Mutations in a nanobody designed against 6-carboxy-5,6,7,8-tetrahydropterin synthase

Target, the enzyme from Candidatus Vesicomyosocius (possibly one domain of it): MFVLKIVTDFASAHSLRNYPGDCSRLHGHNWQVEVMVGSKELNNNGIVIDFRDIKKQTKTVVKRLDHQYLNKIVPFDKLNPTSENLAKYFFDEVGRLININDVKVKAVTIWETSRVSVTYSQGDL

Starting nanobody: EVQLVESGGGLVQAGGSLRLSCAASGRTFSDYVMGWFRQAPGKERTFVARINDDSTLIYYADSVKGRFTISRDNAKNTVYLQMNSLKPEDTAIYYCAAFDINIPGGDFQYWGQGTQVTVSS

Here is the predicted structure of the unmutated complex.
Amino acid sequence: MFVLKIVTDFASAHSLRNYPGDCSRLHGHNWQVEVMVGSKELNNNGIVIDFRDIKKQTKTVVKRLDHQYLNKIVPFDKLNPTSENLAKYFFDEVGRLININDVKVKAVTIWETSRVSVTYSQGDL
Amino acid sequence: EVQLVESGGGLVQAGGSLRLSCAASGRTFSDYVMGWFRQAPGKERTFVARINDDSTLIYYADSVKGRFTISRDNAKNTVYLQMNSLKPEDTAIYYCAAFDINIPGGDFQYWGQGTQVTVSS
């Protein structure tokens, strides 16, 4: 299994509904997004997929959220915009843009700060 | 939202070629991943090919690799399927499909009415 990783970032604000403490107030982060794409096979050029294509598709999803108040963006207008839900959101949405045959998004890691992150995957890493 | 209309289907001899077109109406065609699917008589609809917004990610079903080429012209809001070396098993209704890269969720969201391709032996 080959696993490729790209990293990108965005800036946005959120508040967590019905949570105790400071996270219920409007606040912002410089979010970092790591996307892991995997395959058991290589193409005729000896690669899984070009890193630039992974980054481009990830940035398409980032563009929906960058410089926004996440609580007003579907689906976070109803779903709490937690790091966990953001990780799953990028997993599903980047997968829609990339996944075909054996080439699939395997995991997404969201860094809320430089010190804490959440990883979503549908299998063992 | 987008509406999709396929054209270019017809009857062709085995070994022949056809070019399908799918005209998209509505705004923001450049925001869509486009695809072709087909449904043979009595069978489920199956994937044929897809192409992302700028033609950098192109995927084919194994059964059509090397024979079919998907392309798009964003200035004309049109996606094409060039079908070469046609076989009787390529006989199906061919559907154009799309999904908006900016709208979360789901698989291909929009579908054309389909165009019949019949390959005679």

Residues are numbered sequentially along each chain, not by an antibody scheme. All structures come from modelling, and all effects on binding are predictions, not measurements.

The site is mainly helical, with adjoining loops. The nanobody's CDR2 starts against target I49, D53, K56 and Q57 and reaches the loop at I100. Its CDR3 meets target T60, R64, Y89, E93, R96 and L97. Each variant is compared with the parent sequence, meaning the best design up to that point. Mutations always refer to the nanobody.

1. I103L+G105L, in CDR3, ranks far worse than the parent sequence. The backbone of I103 originally hydrogen-bonds to target R96, and that of G105 to target E93 and R96, but the variant cannot be placed reliably on the target. A bulky nonpolar side chain may be unwelcome beside these charged residues, although the effects of the two mutations cannot be separated.

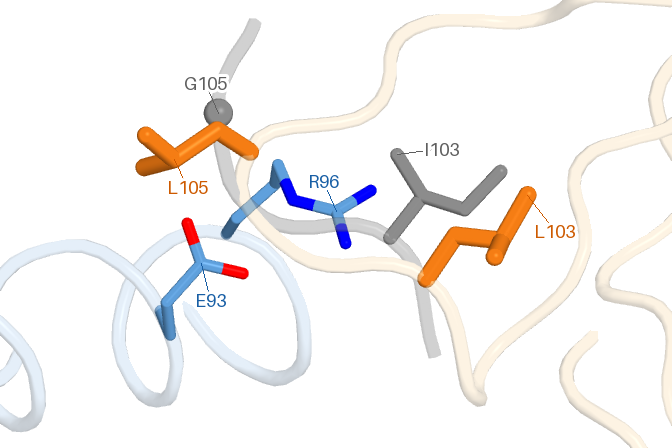
I103L+G105L near target E93 and R96, with old side chains in gray, new ones in orange and target residues in blue. Only one of the repeated predictions is pictured each time, with dashes for its possible hydrogen bonds; the discussion ignores those that don't recur across predictions.

2. N52D, in CDR2, ranks worse. N52 only grazes target K56 and Q57, and with aspartate the binding orientation becomes uncertain. A negative charge might be expected to suit the nearby lysine, and these sparse contacts do not explain the result.

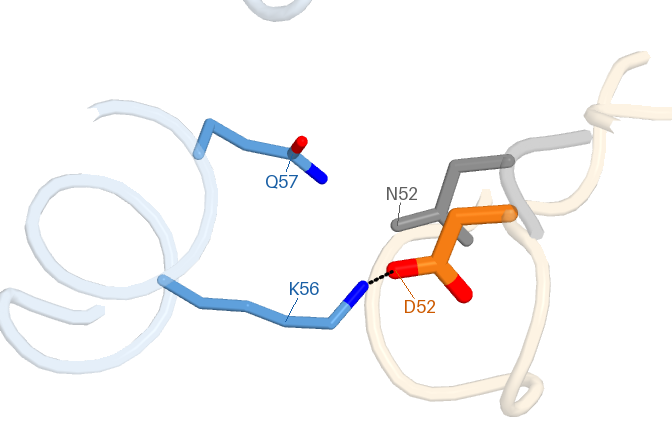
N52D beside target K56 and Q57.

3. With N102D, in CDR3, the design ranks worse. The asparagine brushes target R64, and the aspartate brushes T60 and R64 without forming a salt bridge. Elsewhere, nanobody T56 gains a hydrogen bond to target D53. One possibility is that the carboxylate gives up some hydration without finding a partner. The starting design remains the parent sequence.

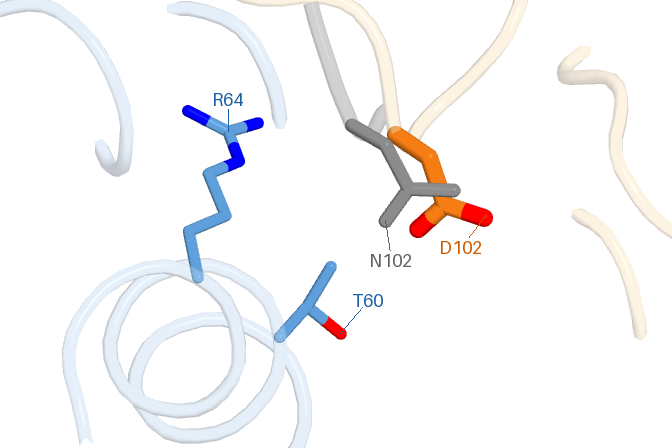
N102D beside target T60 and R64.

4. L57F, in CDR2, ranks far worse. The leucine nestles against target I49, D53 and Q57, whereas the phenylalanine variant has no dependable modelled position. Both side chains are hydrophobic, so the rigid, larger ring is probably the wrong shape for this spot.

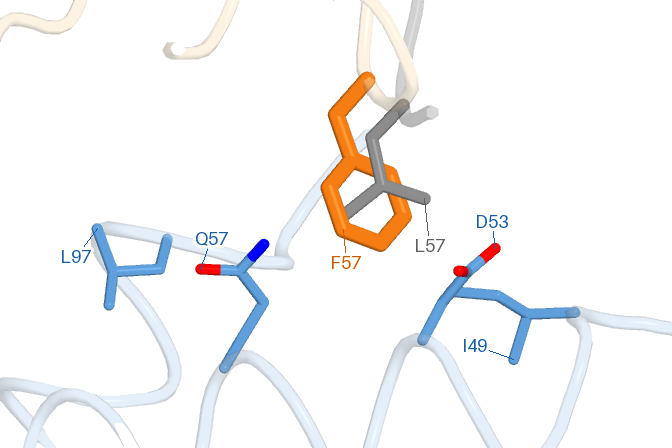
L57F among target I49, D53, Q57 and L97.

5. The CDR3 mutation P104F ranks better. Proline rests against target Y89 and E93, and phenylalanine keeps those contacts while extending to V74 and P75. The ring plausibly covers a nonpolar patch that proline is too short to reach, outweighing the loss of the backbone hydrogen bond from nanobody I103 to target R96. P104F is carried forward into the parent sequence.

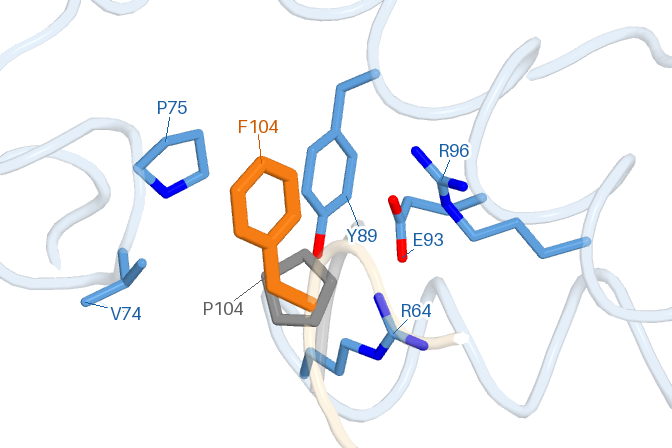
P104F with target residues including V74, P75, Y89 and E93.

6. I101L, also in CDR3, ranks worse than this new parent sequence. Isoleucine lies against target T60 and L97, and its backbone hydrogen-bonds to R64. Leucine preserves the hydrogen bond and the L97 contact but loses T60. Because the two side chains are isomers, the difference likely lies in isoleucine's branch close to the backbone.

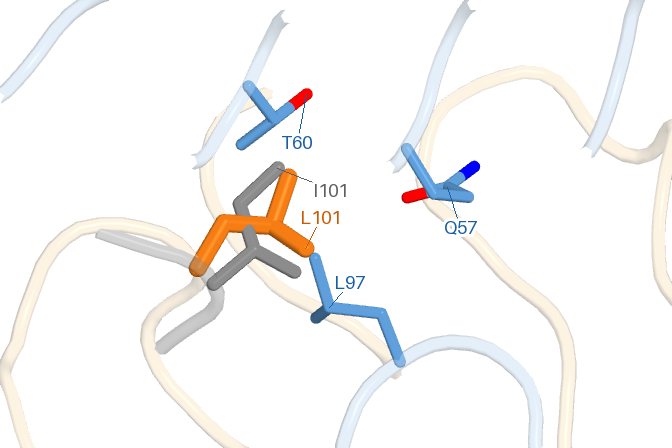
I101L near target Q57, T60 and L97.

7. For L57V, the design ranks far worse. Leucine's fit against target I49, D53 and Q57 gives way to an unresolved binding arrangement. Valine is nonpolar but shorter and branched nearer the backbone, so it may be unable to fill the same space.

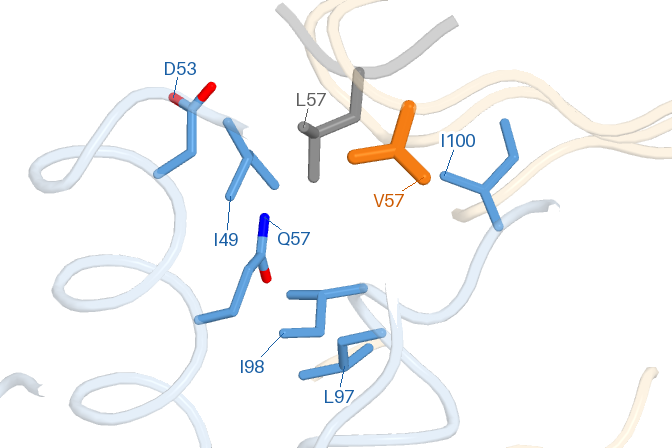
L57V with target residues including I49, D53 and Q57.

8. L57D ranks far worse, and the model offers no trustworthy placement for the variant. Aspartate would put a negative charge where leucine touches the nonpolar target I49 and the acidic target D53. Lost hydrophobic contact and charge repulsion could both contribute.

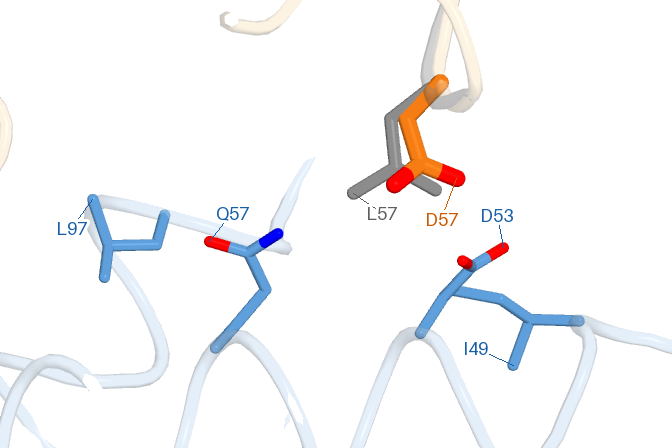
L57D near target I49, D53, Q57 and L97, with the variant superimposed on the earlier design's pose.

9. The combination L57F+F99W ranks far worse. In the parent sequence, L57 contacts target I49, D53 and Q57, and F99 in CDR3 leans on target L97. With both side chains enlarged, the complex is not modelled with confidence. L57F alone had a similar effect on an earlier parent sequence, so little can be concluded about tryptophan at 99.

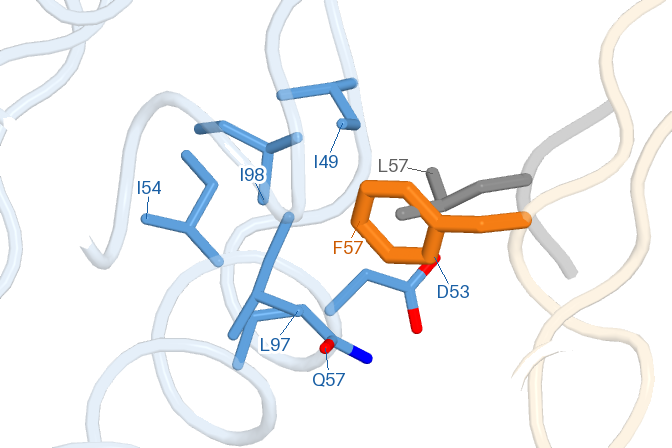
L57F with target residues including I49, D53, I54 and Q57.

10. L57N ranks far worse. Asparagine resembles leucine in outline but is polar, and no reliable arrangement replaces the contacts with target I49, D53 and Q57. Since the uncharged amide fares badly too, charge alone cannot account for this position's sensitivity. The substitutions together suggest a need for both leucine's shape and its hydrophobicity.

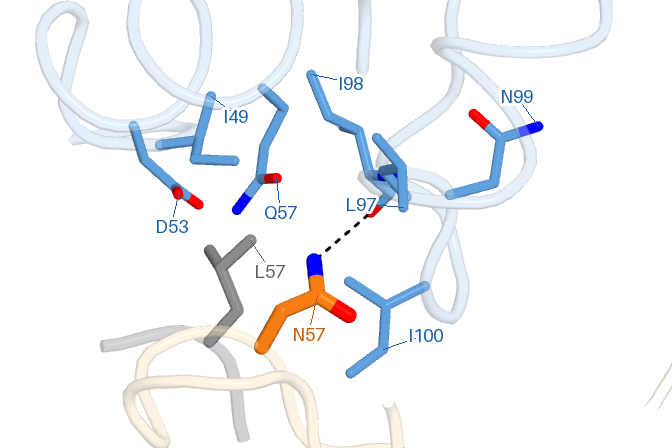
L57N with target residues including I49, D53, Q57 and L97.

11. With D54G, in CDR2, the design ranks better. The aspartate forms a salt bridge with target K56, while glycine makes no lasting contact with the target, so the contacts do not explain the gain. Exposed salt bridges often contribute little, and nanobody D53 can also pair with that lysine. Glycine may additionally ease the turn of the loop. The parent sequence now carries D54G+P104F.

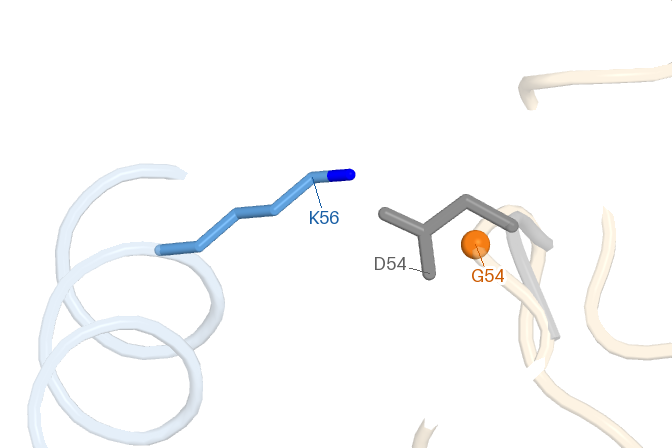
D54G beside target K56.

12. G105Y, in CDR3, ranks far worse. The glycine backbone hydrogen-bonds to target E93, but tyrosine holds no consistent contact there. The backbone hydrogen bond from nanobody N102 to target R64, present in the parent sequence, also disappears. This suggests that the large ring shifts the loop beyond the mutated position.

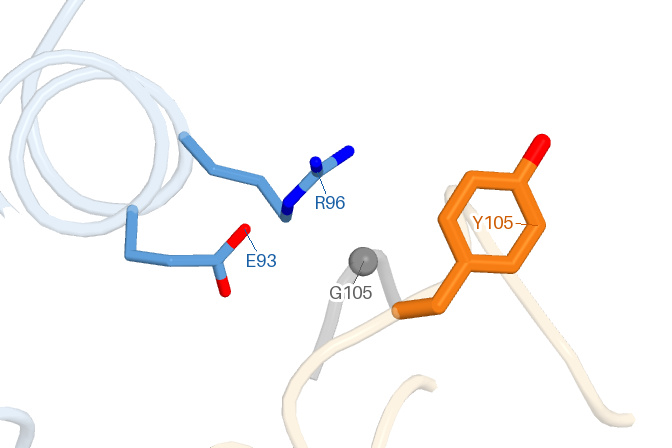
G105Y near target E93 and R96.

13. I101L, applied to the current parent sequence, ranks worse. As before, leucine retains target L97 and the backbone hydrogen bond to R64 but gives up T60. This time the neighboring N102 also loses its backbone hydrogen bond to target R64. The repeated result supports a specific fit for isoleucine.

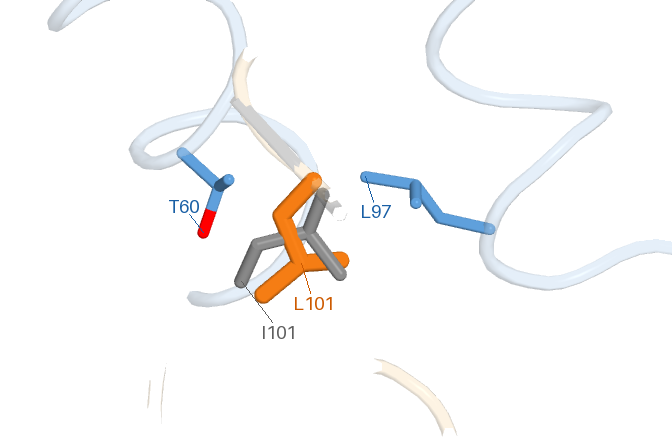
I101L beside target T60 and L97.

14. Y59G+G105N ranks better. In CDR2, Y59 sits against target I100 and N101, and glycine leaves only a faint contact with I100. In CDR3, N105 keeps the backbone hydrogen bond to target E93 and adds a hydrogen bond to R96, while nanobody F99 comes to rest against R96. A compact polar amide plausibly suits these charged neighbors better than leucine or tyrosine does, but neither mutation is tested alone, so neither can take the credit. Both enter the parent sequence.

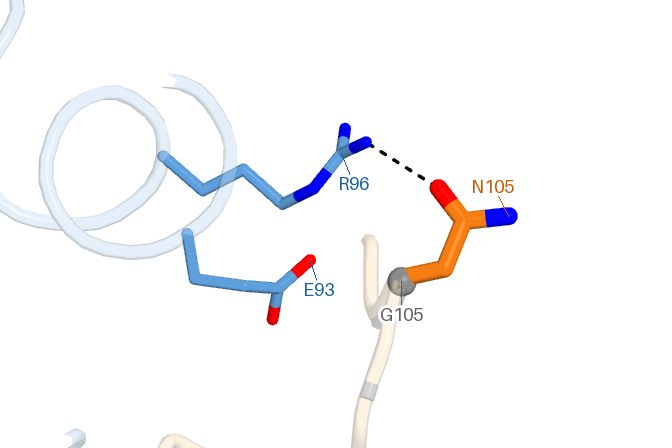
G105N beside target E93 and R96.

15. T56L+G106E ranks far worse. In CDR2, T56 hydrogen-bonds to target D53, which leucine, lacking a hydroxyl, merely skims. In CDR3, E106 is as marginal to target R96 as glycine was, and nanobody F99 loses its contact with that arginine. Nanobody N52 gains a hydrogen bond to the backbone of target L97, and L57 reaches target I100. These gains apparently do not offset the losses, though the responsible mutation is not isolated.

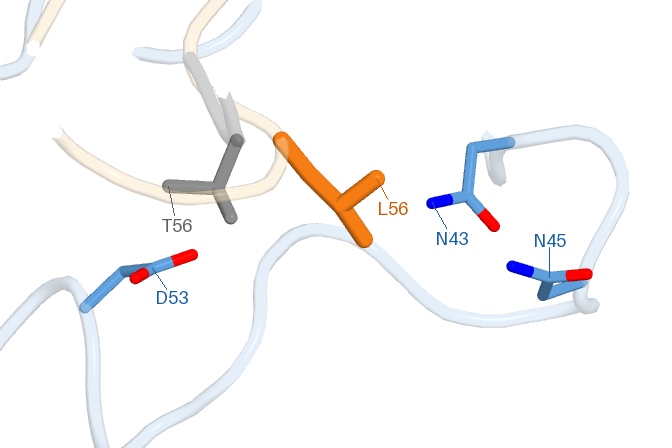
T56L near target N43, N45 and D53.

The best design overall is variant 14, which carries D54G+Y59G+P104F+G105N. It ranks far better than the starting nanobody, and its interface is predicted with confidence.

Final nanobody: EVQLVESGGGLVQAGGSLRLSCAASGRTFSDYVMGWFRQAPGKERTFVARINDGSTLIGYADSVKGRFTISRDNAKNTVYLQMNSLKPEDTAIYYCAAFDINIFNGDFQYWGQGTQVTVSS

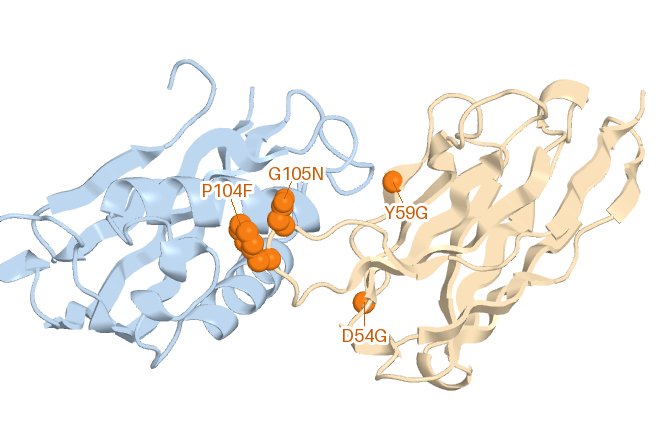
The final complex, with the target in pale blue, the nanobody in pale orange and side chains that differ from the start as orange spheres.

For this target, the predictions favor closely fitted hydrophobic side chains at three nanobody positions. These are leucine at 57 against target I49, D53 and Q57, isoleucine at 101 against target T60 and L97, and phenylalanine at 104 across target V74, P75, Y89 and E93.

Polar contacts surround them in the final model. Nanobody D53 pairs with target K56, T56 hydrogen-bonds to target D53, and the backbones of I101 and N102 engage target R64. Target R96 meets nanobody R50 through its backbone and also contacts F99 and N105. Position 105 appears to suit glycine or a compact polar residue that preserves the backbone hydrogen bond to target E93. The salt bridge from 54 appears dispensable, as does the ring at 59, at least alongside G105N.

The predictions disfavor every tested replacement of L57, leucine at 101 and bulky side chains at 105. They also disfavor aspartate at 52 or 102, even though a positively charged target residue lies near each.